The target is a DUF985 domain-containing protein from Sphingomonadales, and the sequence used here may cover just one domain of it.

Target sequence: MFARHKAREHRQDGGQAMDESARAIVDRLGLAPHPEGGWYRETWRAPAEPGVRTAGTAIHFLLEAGQRSHWHRVDAAEIWLWHAGAPLTLSLADSAAGPVRTVRMGGDVLAGESPQAVVPAHAWQAAAPEGGWTLVSCVVAPGFDFAGFELAPPDWAPAAG

Starting minibinder, 63 residues: MKKTKEEELKELRERLKAVKEHFIEMYKEMKENGATEEHLKKKVLIPKKQLVKHLKEMIELLK

In silico complex, binder last:
Amino acid sequence: MFARHKAREHRQDGGQAMDESARAIVDRLGLAPHPEGGWYRETWRAPAEPGVRTAGTAIHFLLEAGQRSHWHRVDAAEIWLWHAGAPLTLSLADSAAGPVRTVRMGGDVLAGESPQAVVPAHAWQAAAPEGGWTLVSCVVAPGFDFAGFELAPPDWAPAAG
Amino acid sequence: MKKTKEEELKELRERLKAVKEHFIEMYKEMKENGATEEHLKKKVLIPKKQLVKHLKEMIELLK
């Protein structure tokens, strides 16, 4: 059992670095708090004529350890793209009646983690990192607007189904 | 360690502040770019009111 104590010390240093890394990433990318939870900044919005909904938008999105993206739905399809940090549990339901489905997102494709997931338009979605911070991008097509965003009541979740 | 009630309240208040600031800036930019009052109402005022109300409700439930 080589370096078990040393590995634990490195993990704890990595744990502190992950918290400090999450804050550094938030600062470096200029992220701000999202109404659903976590930190975001819109990085791209496709050009569009006035009054025409844009073809797409993209954000960087970070969830710290212990943060959640609370249940919400968007009037367009949303693609989650995992970039770094801990694996992420993405929860989906086609309607309030459930059932709830989950996708474990992450970079370890060979262990069954998905680096990409699509949430259909109008489906309920929620997310939480598994033990650490997670950095993703989210792409919404057609583009995101808070006019098409619905955040669920604080203690609400879809039925188990 | 679990987040404390105080830490959760602080996070919610930060989210509320960020939402207000976002919509204030969005309103200014859209108005400067010639947005109609109807467009400002639909894209800014209505969503802002709904999100602010929701976050205030979350804060009250946690207190």

The site spans strands and loops of the target, mainly P33 to Y40, E64 to H70, and D145 to D155. It combines prolines and aromatic rings with several acidic side chains, and the binder lays two helices against it. All structures and binding outcomes described here are computed predictions, with no assay behind them. Each design is compared with the parent sequence, meaning the best one up to that point, and mutations always refer to the binder.

The first design carries H54I in helix 2, where the histidine rests against target L151, A152 and P153 and hydrogen bonds to the A152 backbone. It ranks far worse, and no reliable bound pose emerges. Isoleucine cannot make that hydrogen bond, which may matter in the context of the starting sequence.

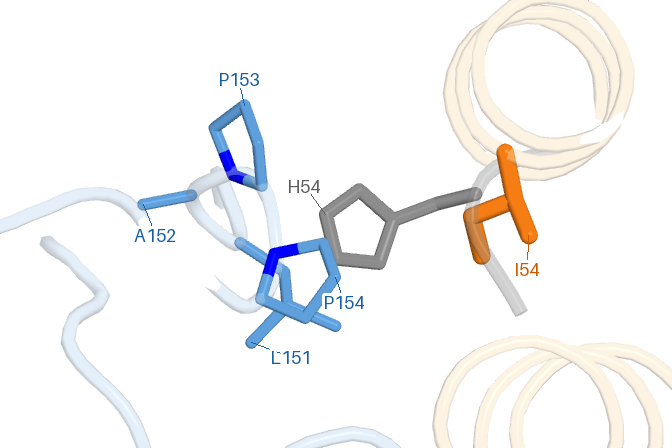
H54I beside target L151, A152, P153 and P154, with the old side chain in gray, the new one in orange and target residues in blue. Dashes in these pictures mark polar contacts in a single prediction; the text follows the consensus of the predictions, so the two can differ.

K3R changes a lysine in the binder's N-terminal loop that only grazes target A65, G66 and Q67. The mutation is predicted to improve binding and becomes part of the parent sequence. R3 forms a salt bridge with target E64, probably helped by the longer reach of arginine. Elsewhere, binder H54 gains a hydrogen bond to the target L151 backbone, and binder M58 meets target H70.

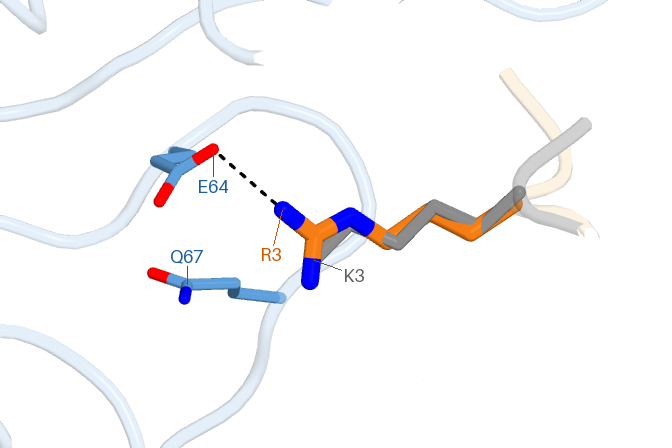
K3R near target E64 and Q67, with the old binder laid onto the new pose.

P47I replaces a helix 2 proline that sits against target F146 and A147. This design ranks far worse and cannot be placed on the target with confidence. Proline is compact and tends to bend a helix, so it may supply a shape that another nonpolar residue does not.

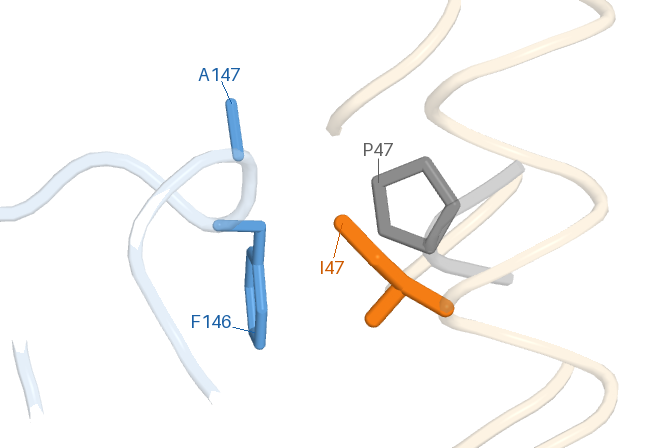
P47I with target F146 and A147.

K10E/A18K alters helix 1, where K10 has no lasting contact with the target and A18 touches target P33. The pair is predicted to impair binding severely, leaving no dependable pose. Crowding of target P33 by a long, charged lysine is a plausible cause, but neither mutation is tested alone.

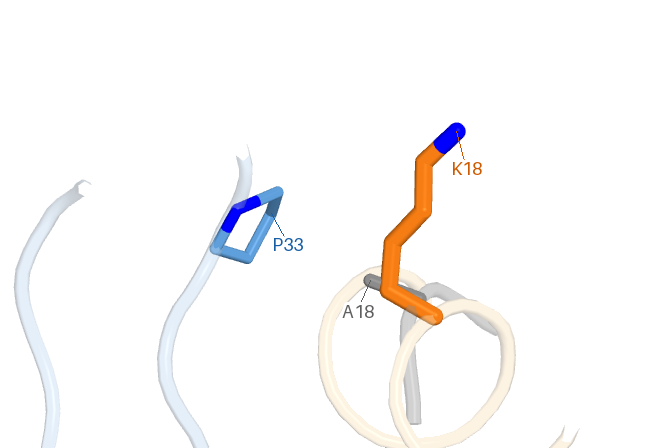
A18K next to target P33.

Also in helix 1, H22Y/M26R changes a histidine lying against target F146 and a methionine with no steady partner on the target. The design ranks better, and both mutations carry forward. Y22 keeps the contact with target F146, while R26 just reaches target D145. Binder H54 shifts its hydrogen bond from target L151 back to A152 and regains packing with A152 and P153, although binder K43 loses its salt bridge to target D145 and binder M58 leaves target H70. A larger aromatic ring or a positive charge near the aspartate could each help, and their effects cannot be separated.

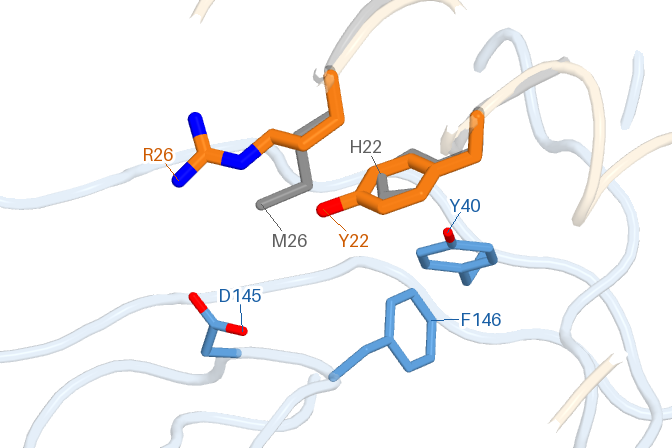
H22Y/M26R with target Y40, D145 and F146.

K2F puts an aromatic ring at a loop position that makes no consistent target contact. The ranking is essentially unchanged, so the parent sequence keeps its lysine. F2 only brushes target G15, apparently finding little surface to bury against.

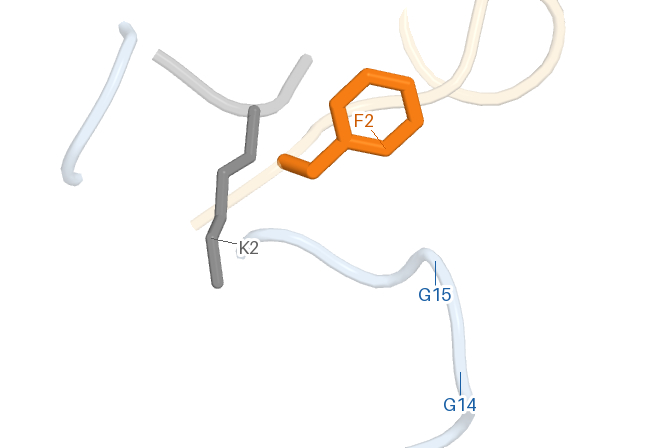
K2F near target G14 and G15.

L51A shortens a helix 2 leucine nestled among target P35, F146, F149 and L151. Predicted binding is greatly impaired, with no trustworthy pose. The leucine links two stretches of the target's hydrophobic surface, and a methyl group probably leaves a hollow between them.

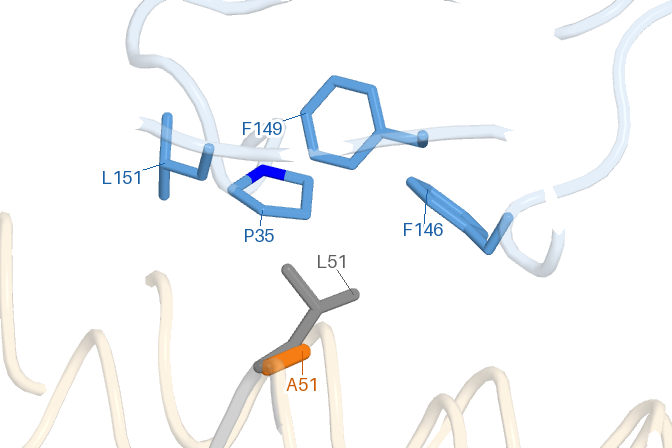
L51A laid onto the earlier design's pose, among target P35, F146, F149 and L151.

P47R exchanges the proline against target F146 and A147 for a long, charged residue. It ranks far worse. R47 hydrogen bonds to the backbone of target A147 and F149 and still touches A147, but its packing with F146 is gone. Binder L51 also loses target P35, and binder H54 loses its hydrogen bond. The new polar contacts seem a poor trade for the fit that proline provides.

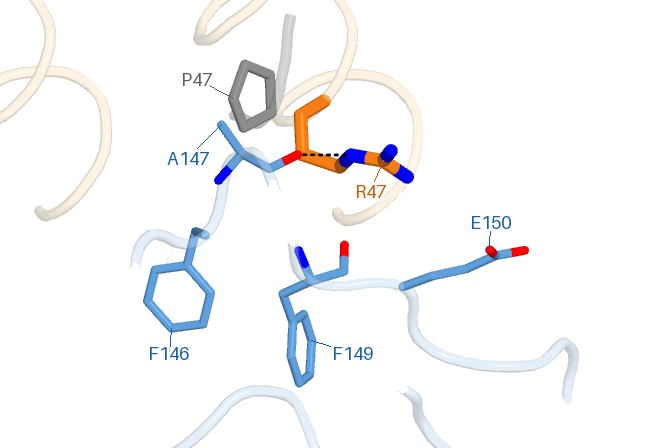
P47R with target F146, A147, F149 and E150.

R15K keeps the charge of a helix 1 arginine that lies along target H34, P35 and G37 and hydrogen bonds to the P35 backbone. The mutation is predicted to impair binding sharply, and the binder's placement becomes uncertain. Charge alone appears insufficient here, since lysine lacks the flat guanidinium group that can both pack and donate hydrogen bonds in several directions.

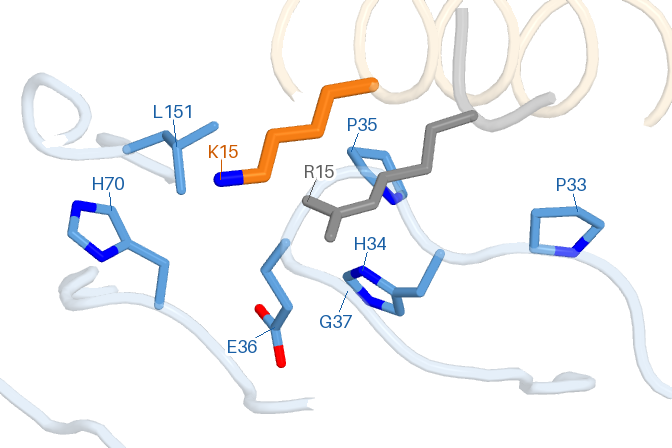
R15K with target P33 to G37, H70 and L151.

M58L changes a helix 2 methionine in contact with target P154. The design ranks worse. L58 still touches that proline, while binder K43 regains its salt bridge to target D145 and binder H54 loses packing with target A152. These contacts do not clearly explain the drop, though an unbranched, flexible side chain may fit more easily.

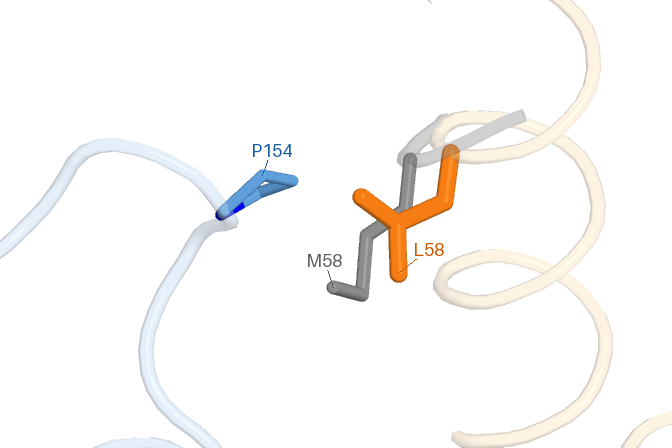
M58L beside target P154.

R3Q/M58I replaces both the arginine that pairs with target E64 and touches G66, and the methionine on target P154. Together they rank far worse. The binder shifts, Q3 holds no steady contact, and I58 stays on target P154. Binder E11 and L61 lose their packing with target Q67 and P154 respectively, and binder R26 ends up near the like charge of target R45. Either the lost salt bridge or the branching at position 58 could contribute.

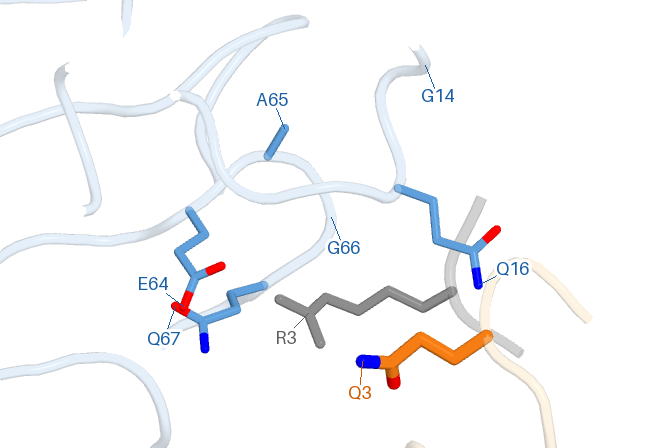
R3Q with target G14, Q16 and E64 to Q67.

H54Y enlarges the ring that lies along target L151 to P154 and hydrogen bonds to the A152 backbone. Predicted binding stays about level, and the mutation is not kept. Y54 covers the same residues and reaches target H70 but lacks the hydrogen bond, so the gains and losses may roughly cancel.

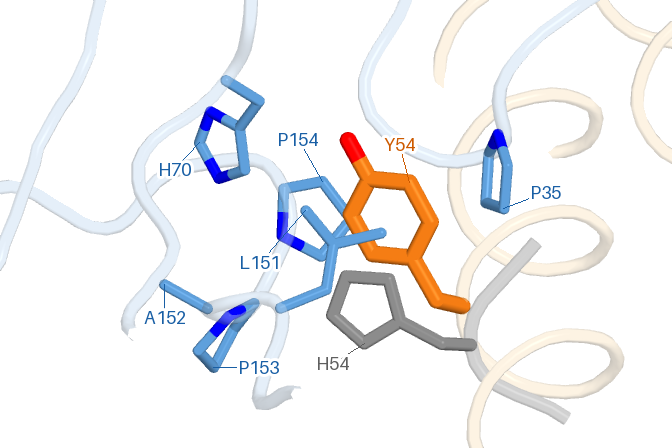
H54Y with target P35, H70 and L151 to P154.

R3K/H54I changes the arginine at target E64 and G66 along with the histidine on target L151 to P154. The combination ranks far worse and yields no credible pose. Lysine may fail to hold the salt bridge with target E64, although this design alone cannot apportion the loss.

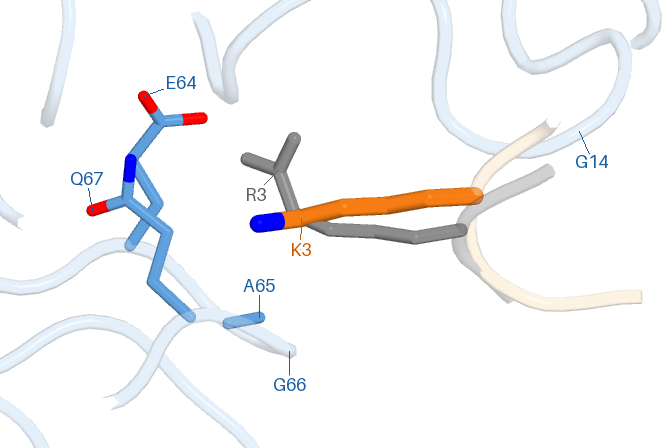
R3K laid onto the earlier design's pose, near target G14 and E64 to Q67.

In helix 2, P47M/L61V replaces the proline on target F146 and A147 and shortens a leucine that touches target P154. The pair is predicted to impair binding heavily, and no pose is well defined. That agrees with the other replacements of binder P47, but the shorter reach of valine may add to the cost.

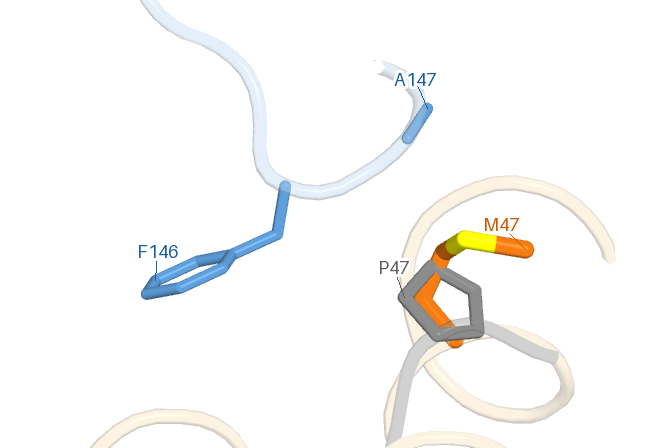
P47M beside target F146 and A147.

M1L swaps the binder's first residue, which leans on target A65. It ranks about the same as the parent sequence, which is retained. L1 makes the same contact, suggesting that either nonpolar side chain serves at this edge.

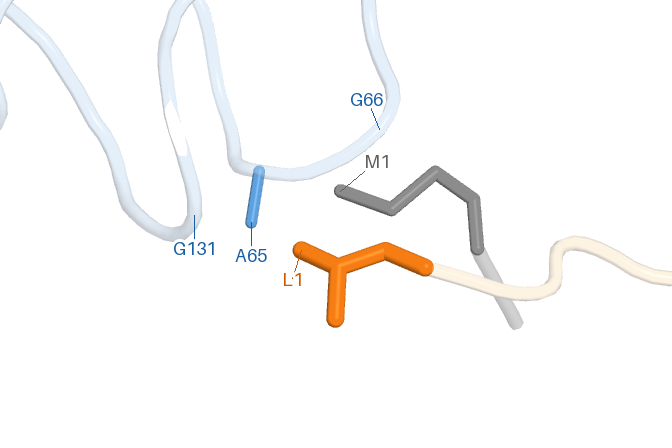
M1L with target A65, G66 and G131.

P47I is now made in the parent sequence containing Y22 and R26, where the proline still meets target F146 and A147. The design ranks far worse. This time a pose is predicted, and I47 touches both residues, so the contacts do not account for the loss. An effect of proline on helix shape remains a reasonable inference.

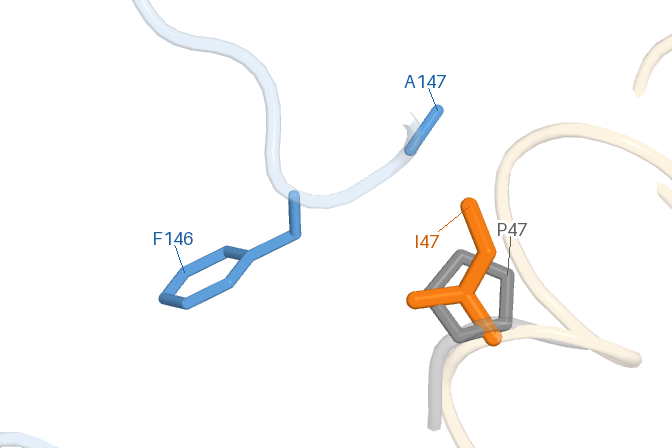
P47I against target F146 and A147.

H54I is made alone in that same parent sequence, replacing the histidine that spans target L151 to P154 and hydrogen bonds to A152. It ranks far better and is kept. I54 packs against target L151, A152 and P153. Binder K43 recovers its salt bridge with target D145, binder E57 reaches target P154 and binder M58 meets target H70, while binder R15 gives up packing with target H34 and P35.

An aliphatic side chain plausibly suits this nonpolar patch once the rest of the binder is well anchored. The same mutation ranks far worse in the starting sequence and alongside R3K, and both of those designs have lysine at position 3. The R3K/H54I design differs from this one only there, so the predicted benefit of I54 appears to depend on R3.

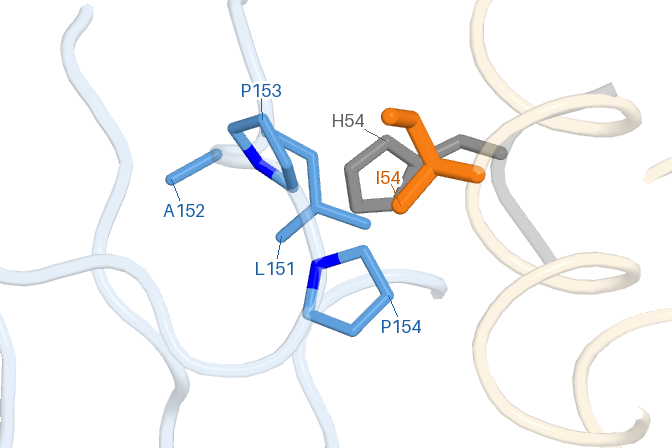
H54I with target L151, A152, P153 and P154.

The best design overall carries K3R/H22Y/M26R/H54I. It ranks far better than the start, and its interface is predicted with confidence.

Final sequence: MKRTKEEELKELRERLKAVKEYFIERYKEMKENGATEEHLKKKVLIPKKQLVKILKEMIELLK

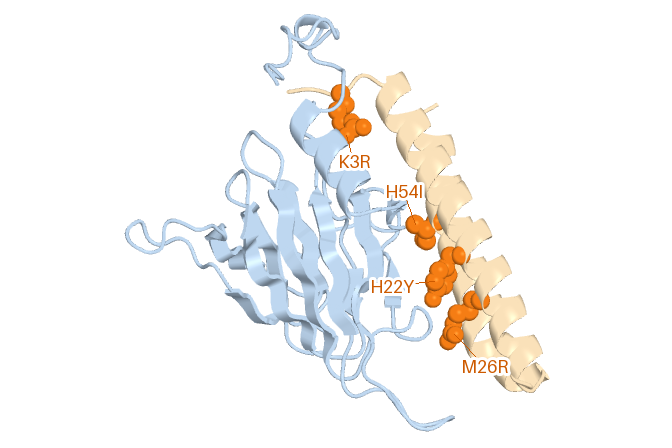
The whole final complex, with the target in pale blue, the binder in pale orange and side chains that differ from the start as orange spheres.

The predictions favor a binder with a closely fitted nonpolar face on helix 2. That means proline at 47 against target F146 and A147, leucine at 51 among target P35, F146, F149 and L151, and isoleucine at 54 along target L151 to P153, provided position 3 is arginine. Methionine is preferred at 58, near target H70 and P154, with binder L61 also covering that proline.

On helix 1, they favor arginine at 15 for the backbone of target P35, and probably a small residue at 18 facing target P33. Binder Y22 and R26 are supported as a pair, the ring joining binder F23 on target F146 and the arginine joining binder K43 in salt bridges to target D145. In the N-terminal loop, arginine is favored at 3, although its salt bridge to target E64 is absent from the final model, where it rests on target G66. Binder positions 1 and 2 tolerate the changes tried.

The predictions argue against lysine in place of R3 or R15, replacing P47, shrinking L51 and branched side chains at 58. They also suggest judging a mutation in the sequence where it will be used, since its effect can reverse with a change elsewhere in the binder.